# A nanobody against a response regulatory domain, swap by swap

The target is a response regulatory domain-containing protein from Bacteroidota: MTLSSYRVLIVDDNPTFAKALTMLIRSVLGAKLSVLDVATNGKEAIEKALKDERYNVIFMDVNMPEMDGIAATQIINRSLYRDTKIIAVSFLKDINTVKAMLESGAENFLYKDKLTIESIEKVFDISNKFEEKPL

The starting binder is a nanobody (VHH): QVQLQESGGGLVQAGGSLRLSCAASGTDISSYHNGWYRQAPGKEREFVATIISNDVIVYADSVKGRFTISRDNAKNTVYLQMNSLKPEDTAVYYCAVLKPLSPRDDYWGQGTQVTVSS

Modelled complex:
């Protein structure tokens, strides 16, 4: 059974990208989107993610000043919120970055320059998509 | 070979203060993310505070303004100063040391009990 509503957090220090991703998520989820929040750094991401009202999905940028997405994902994952899906997003295609994000607890890794309606649909399991993890 | 030993817990009245210590051996904590977590009876373990390897600090909303995390690299020790304690702060407090870029190498202490009476 798919969720009837979603609470989504976007973590990115680039406001243009955050706005573009917001538009894609609204297009895919429509009325199913209950909450969409934006955090602009890893510290804010942890503070928002660990409040009592949890997010179902977090889109986590990897490269951010002060606290990067790897550290933020690691800390959030150690707080035992297994019902929250963390999706890494990055312009970087480096294999070590992908590995570090997945090992920190990200469920998947998406490249920012290849995001589509279809890739966002897969995150929310709207088109009978299967969960995938890169090798 | 890495060992973490928490100390400084105990019984305290609401509004009181405690200082927790986590002494580490077998590794140098200055290169790691250092954190405090707590677990109340019948509840999941929850995040309290972290100081990461570049000294950025994050607190849970429930403790912000009341708790202060710090570390003393010369003593290889992490501290949690807990002020204005409330009964809902009652829990076992765990020290954690998390390796950057190798997150499977987590180290945890055995925990120290903090009990706040009303």

Numbering runs sequentially along each chain, without an antibody scheme. None of these binders has been made or assayed; all structures and outcomes are predictions.

The site is largely helical. The target's Ile46, Leu50, Met67, Ile70, Ala71 and Ile75 offer nonpolar surface, among polar residues that include Lys43, Glu47, Glu66, Gln74, Arg78 and Glu103. Of the binder's three variable loops, CDR1 touches target Ala71, CDR2 lies along Lys43, Glu66 and Met67, and CDR3 covers Gln74 and Arg78. The binder's framework also takes part, notably through Tyr37 and Phe47.

Each mutant is compared with the reference, the best design so far, which is initially the starting nanobody.

## 1. Valine 56 to asparagine

Swapping valine 56 to asparagine in CDR2 ranks the design lower. Val56 rests against target Glu66, while the mutant cannot be placed reliably on the target. Asparagine is similar in size but polar, so it may be a poorer partner for the hydrocarbon part of the glutamate.

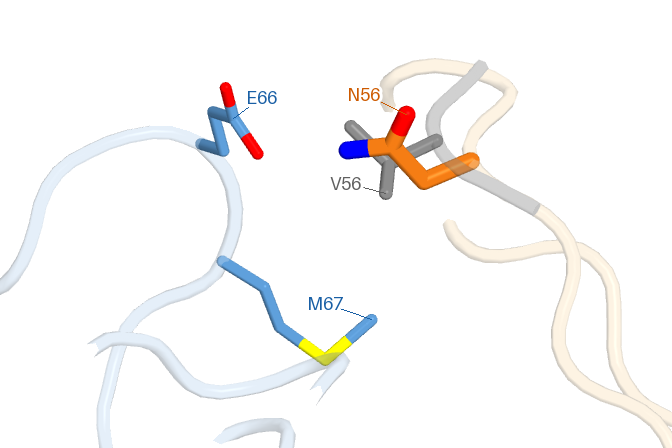
Valine 56 (gray) to asparagine (orange), with target Glu66 and Met67 in blue. Each close-up shows one of several predicted models, with close polar atoms joined by dashes; the text counts only contacts that most of the models share.

## 2. Isoleucine 29 to valine

Isoleucine 29 to valine, in CDR1, leaves the rank about the same, and the reference stays. Neither side chain keeps contact with the target, which probably explains why a carbon can be spared. Elsewhere, binder Pro103 loses its packing against target Gln74 at no evident cost.

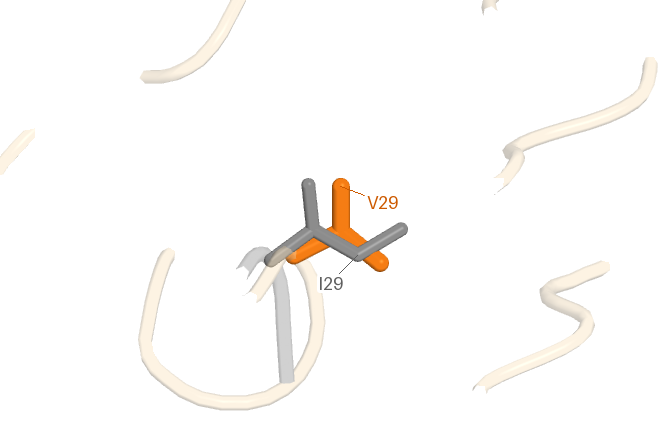
Isoleucine 29 to valine, with no target residue near enough to draw.

## 3. Tyrosine 59 to lysine, arginine 104 to aspartate

With tyrosine 59 to lysine in CDR2 and arginine 104 to aspartate in CDR3, the mutant ranks lower. In the reference, Tyr59 only grazes target Glu47, and Arg104 brushes target Arg78 and Glu103. The mutant has no dependable bound model. An aspartate near Glu103 could be repelled, but that effect cannot be separated from losing the tyrosine.

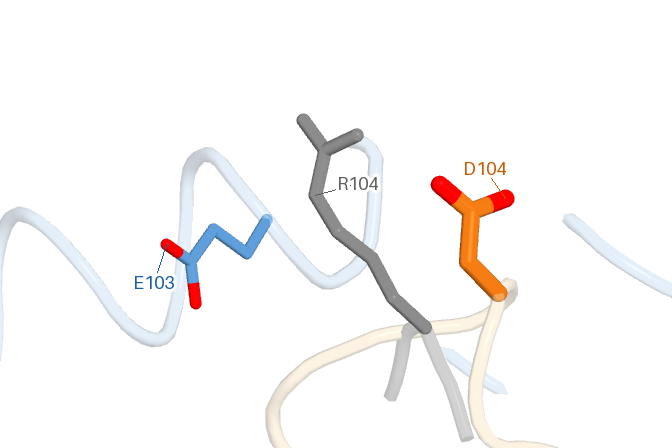
Arginine 104 to aspartate, beside target Glu103.

## 4. Asparagine 54 to histidine

The CDR2 swap of asparagine 54 to histidine ranks lower. Asn54 forms a hydrogen bond to the backbone of target Glu66; with histidine, the binder's placement becomes uncertain. A backbone partner has little freedom to adjust, and the larger ring may miss the distance and angle that the amide meets.

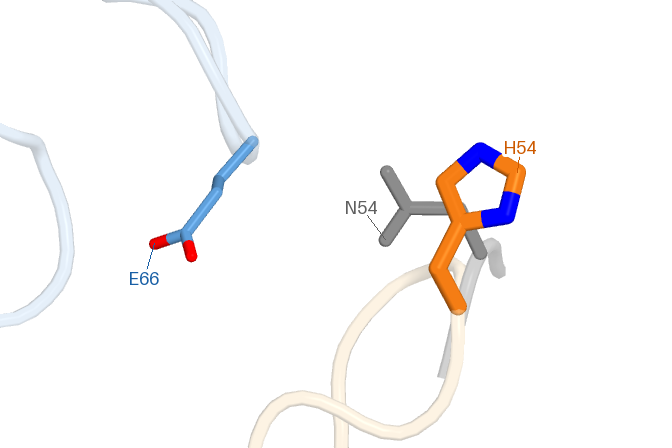
Asparagine 54 to histidine, beside target Glu66.

## 5. Leucine 101 to arginine, aspartate 106 to tryptophan

Two CDR3 swaps, leucine 101 to arginine and aspartate 106 to tryptophan, together lower the rank. Leu101 lies against target Ile70, and Asp106 both packs and forms a salt bridge with target Arg78. No reliable complex emerges for the mutant. Putting a charge beside isoleucine and removing the arginine's counter-charge are both plausible costs.

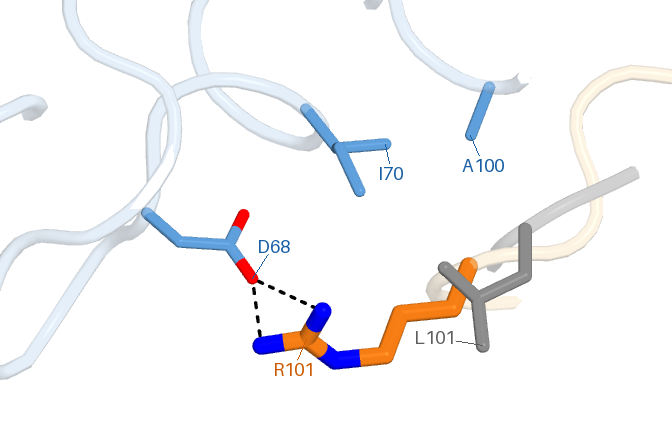
Leucine 101 to arginine, with target Asp68, Ile70 and Ala100.

## 6. Valine 56 to leucine

Valine 56 to leucine ranks lower. The valine's contact with target Glu66 gives way to a complex too uncertain to interpret. Leucine is nonpolar, so polarity alone cannot explain both swaps at this CDR2 position. Leucine and asparagine both lack valine's branch next to the backbone, suggesting that its shape matters.

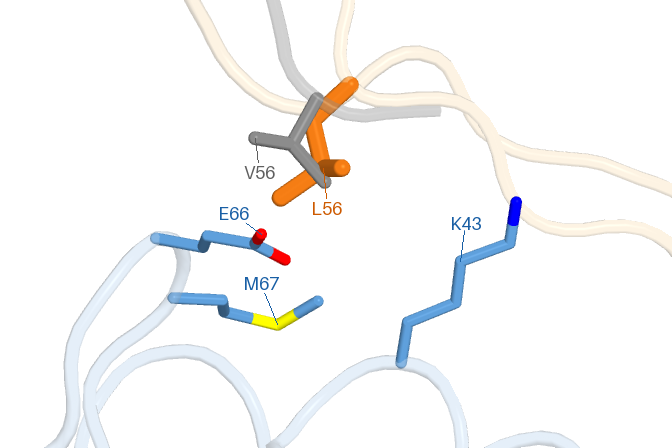
Valine 56 to leucine, with target Lys43, Glu66 and Met67.

## 7. Proline 103 to leucine, aspartate 106 to serine

The mutant combining proline 103 to leucine with aspartate 106 to serine ranks lower. In CDR3, Pro103 nestles against target Gln74, Glu103 and Ser104, and its backbone hydrogen-bonds to target Arg78. The new contacts cannot be read with confidence. Leucine may loosen a loop that proline restrains, while neutral serine cannot keep the salt bridge to Arg78. Either could be responsible.

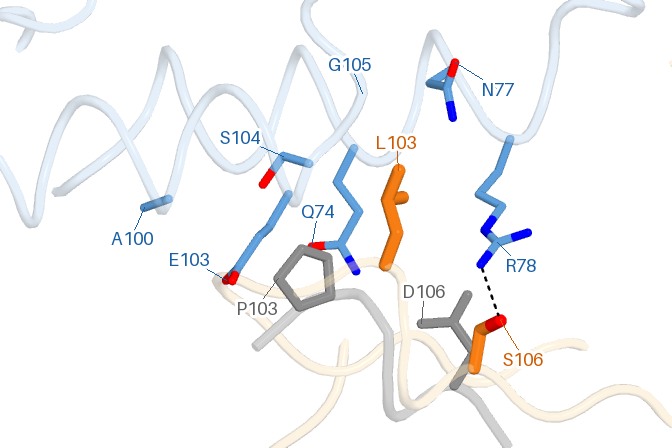
Proline 103 to leucine and aspartate 106 to serine, among target residues including Gln74, Arg78, Glu103 and Ser104.

## 8. Leucine 98 to asparagine, leucine 101 to phenylalanine

A lower rank follows from leucine 98 to asparagine with leucine 101 to phenylalanine. These CDR3 leucines touch target Gln74 and Ile70 respectively, and the mutant settles into no convincing arrangement. Position 98 may need nonpolar surface, or position 101 may lack room for a ring.

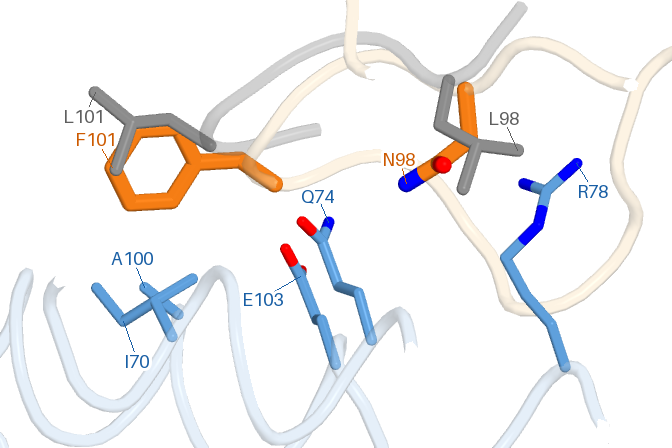
Leucine 98 to asparagine and leucine 101 to phenylalanine, with target Ile70, Gln74, Arg78, Ala100 and Glu103.

## 9. Leucine 98 to phenylalanine, lysine 99 to serine

Leucine 98 to phenylalanine with lysine 99 to serine ranks higher, and this CDR3 mutant becomes the reference. Where Leu98 meets target Gln74, Phe98 lies against target Arg78. Ser99 retains the hydrogen bond to Gln74, which uses the binder's backbone. Binder Tyr37 also gains a hydrogen bond to the backbone of target Ile75, and binder Pro103 reaches target Ala100.

An aromatic face suits arginine's flat, positively charged end, so Phe98 offers an attractive explanation. However, neither swap is tried alone, and removing the lysine's charge or bulk may also help.

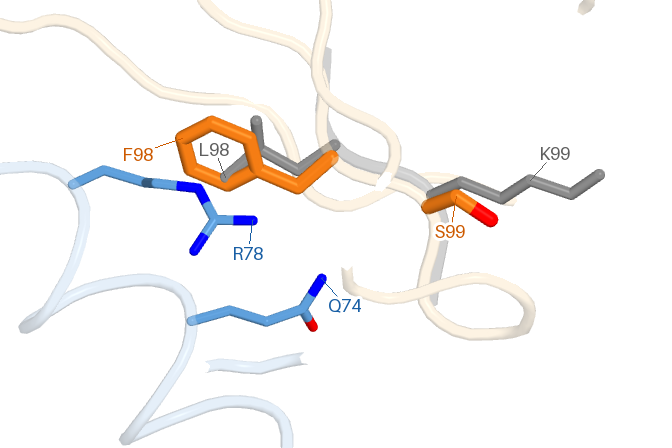
Leucine 98 to phenylalanine and lysine 99 to serine, with target Gln74 and Arg78.

## 10. Threonine 50 to valine

On its own, threonine 50 to valine in CDR2 ranks higher and is carried forward. Both residues sit against target Ile75. Valine has nearly the same shape as threonine, with a methyl replacing the hydroxyl, so it probably avoids the cost of burying a polar group against hydrocarbon. The gain comes even though this model loses the hydrogen bond from binder Ile57's backbone to target Lys43.

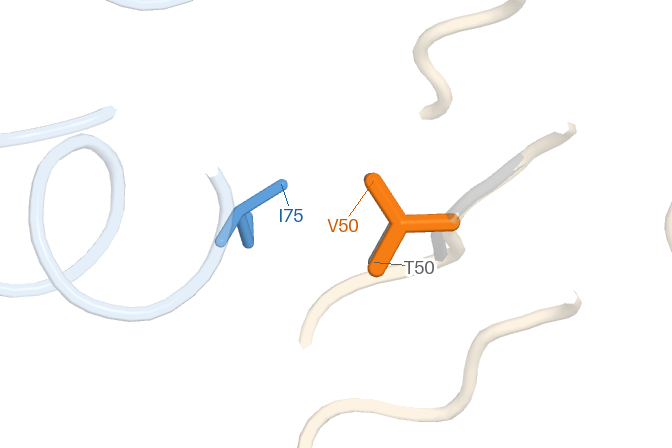
Threonine 50 to valine, beside target Ile75.

## 11. Aspartate 55 to glycine, arginine 104 to lysine

Pairing aspartate 55 to glycine in CDR2 with arginine 104 to lysine in CDR3 gives a higher rank, and both swaps enter the reference. Position 55 has no persistent target contact before or after, and Lys104 lies against target Glu103 just as Arg104 does by this stage. The contacts do not explain the gain. Glycine might ease a turn in the loop, but its share is unknown.

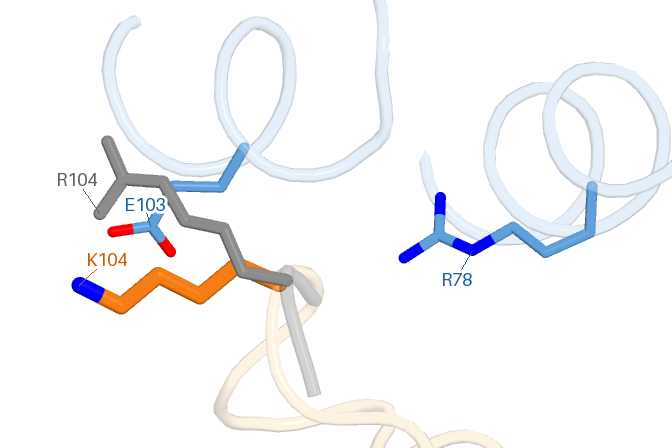
Arginine 104 to lysine, with target Arg78 and Glu103.

## 12. Valine 58 to phenylalanine, serine 99 to valine

With valine 58 to phenylalanine in CDR2 and serine 99 to valine in CDR3, the design ranks far lower. Val58 fits against target Lys43 and Ile46, and the ring extends to target Glu47 and Met67 as well. Val99 keeps the backbone hydrogen bond to target Gln74.

Other contacts shift. Binder Tyr37 and Arg45 lose their hydrogen bonds to the target backbone, and binder Phe47 leaves target Ile46, while Tyr37 and Phe47 make new contacts with target Ser79. The ring may be levering the framework out of position, though Val99 could contribute. Touching more of the target does not guarantee a better fit.

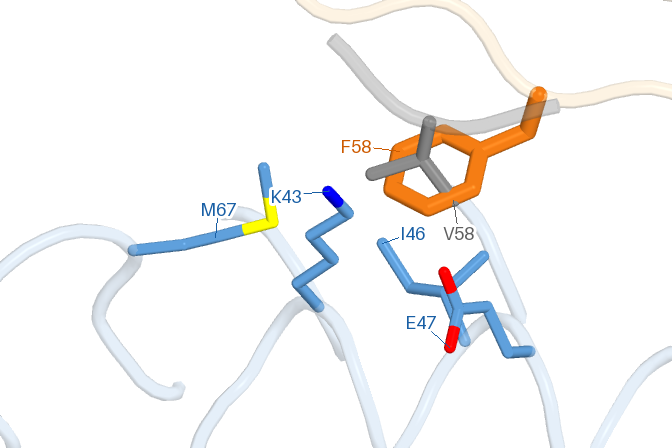
Valine 58 to phenylalanine, with target Lys43, Ile46, Glu47 and Met67.

## 13. Lysine 104 to serine

Lysine 104 to serine ranks about level with the reference, which is kept. The short serine gives up the contact with target Glu103, and neighboring binder Pro103 loses a backbone hydrogen bond to target Gln74. A long, positive side chain therefore seems dispensable at this CDR3 position.

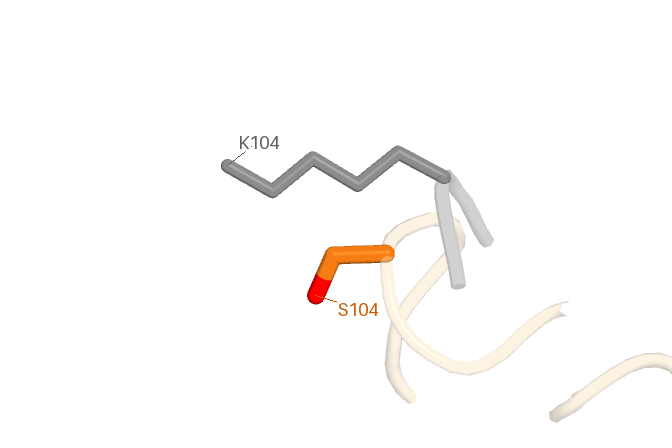
Lysine 104 to serine, with the old binder laid onto the new pose and no target residue close enough to draw.

## 14. Asparagine 54 to aspartate, aspartate 105 to glutamine

Together, asparagine 54 to aspartate in CDR2 and aspartate 105 to glutamine in CDR3 rank lower. The hydrogen bond from position 54 to the backbone of target Glu66 fades to a glancing contact, while position 105 has no lasting partner in either design. Binder His33 shifts from target Ala71 to Ile75, and binder Tyr37 trades target Ile75 and Arg78 for Ser79.

Position 54 is the likelier cause, since aspartate lacks the amide's hydrogen-bond donor and brings a negative charge near a glutamate. With the histidine result, this suggests a specific preference for asparagine.

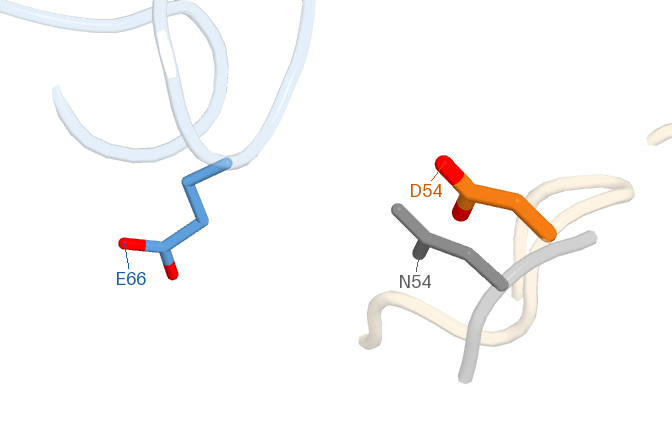
Asparagine 54 to aspartate, beside target Glu66.

## 15. Isoleucine 29 to valine, isoleucine 57 to threonine

The rank is essentially unchanged by isoleucine 29 to valine with isoleucine 57 to threonine, and neither is adopted. Position 29 again makes no steady contact. In CDR2, the hydrogen bond from position 57 to target Lys43, present again in the reference, survives, as a bond made through the backbone can. Binder Tyr37 and Arg45 lose their bonds to the target backbone here too, so those losses alone are unlikely to explain mutant 12.

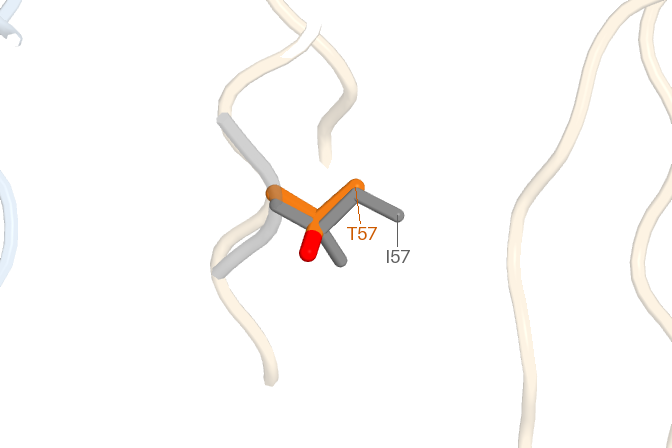
Isoleucine 57 to threonine, with no target residue near enough to show.

## 16. Lysine 104 to histidine, aspartate 106 to threonine

The CDR3 mutant carrying lysine 104 to histidine and aspartate 106 to threonine ranks lower. His104 still touches target Glu103. Thr106 packs against target Arg78 and hydrogen-bonds to it, but the salt bridge is gone. Because position 104 tolerates serine, the lost charge pair is the more probable cause, although histidine may carry its own cost.

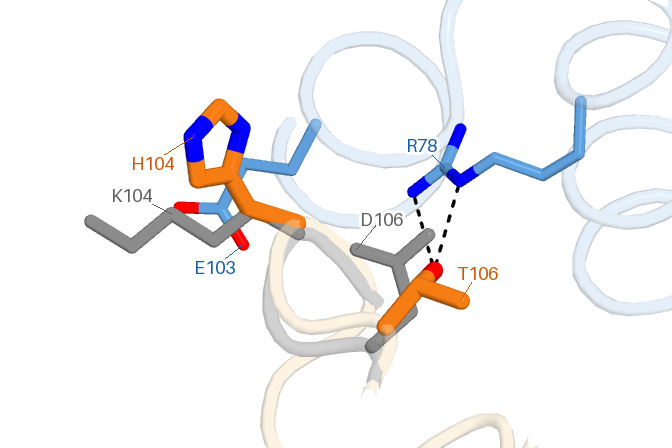
Lysine 104 to histidine and aspartate 106 to threonine, with target Arg78 and Glu103.

## 17. Aspartate 105 to alanine

Swapping aspartate 105 to alanine makes no clear difference to the rank, so the reference stands. Neither residue holds a contact with the target, and binder Pro103 loses its contact with target Ile70 without apparent penalty. This tolerance in CDR3 supports position 54 as the source of the drop in mutant 14.

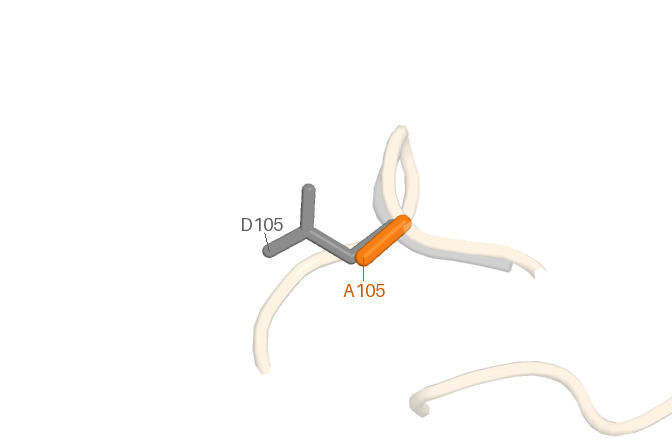
Aspartate 105 to alanine, with no target residue within drawing range.

## The final design

The best design overall is mutant 11, which carries threonine 50 to valine, aspartate 55 to glycine, leucine 98 to phenylalanine, lysine 99 to serine and arginine 104 to lysine. It ranks far higher than the start, and its interface is predicted with moderate confidence.

Final sequence: QVQLQESGGGLVQAGGSLRLSCAASGTDISSYHNGWYRQAPGKEREFVAVIISNGVIVYADSVKGRFTISRDNAKNTVYLQMNSLKPEDTAVYYCAVFSPLSPKDDYWGQGTQVTVSS

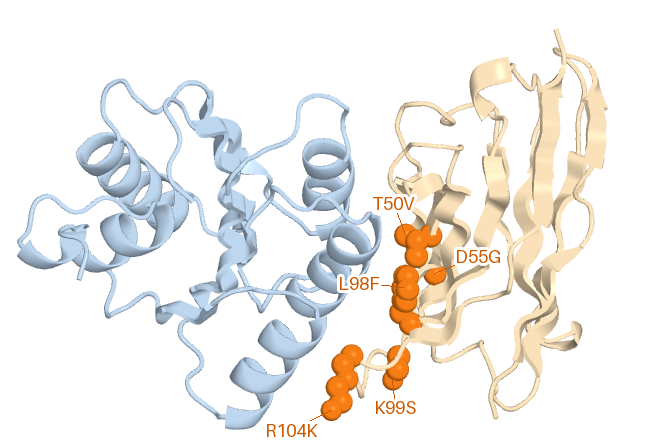
The final complex, with the target pale blue, the binder pale orange and side chains that differ from the start as orange spheres.

## What this target wants from a binder

The predictions favor a binder that surrounds target Arg78 with aromatic rings and a negative charge. Binder Tyr37, Phe98 and Trp108 supply the rings, and Asp106 the salt bridge. Every mutant lacking that aspartate ranks lower, though each carries a second swap. Nearby, the favored design keeps Pro103 against the target's helices and a small serine at 99, whose backbone bonds to target Gln74.

Over target Ile46, Leu50 and Ile75, the models favor nonpolar side chains, supplied chiefly by binder Phe47 and Val50. Valine at 50 is the only gain traced to a single swap. Near target Glu66, they favor asparagine at binder position 54 and valine at 56.

The changes to avoid are histidine or aspartate at binder position 54, asparagine or leucine at 56, and a neutral residue at 106. The pairing of phenylalanine at 58 with valine at 99 gives the largest predicted loss. Binder positions 29, 57, 104 and 105 accept the smaller, uncharged residues valine, threonine, serine and alanine respectively, and appear to offer the most room for variation.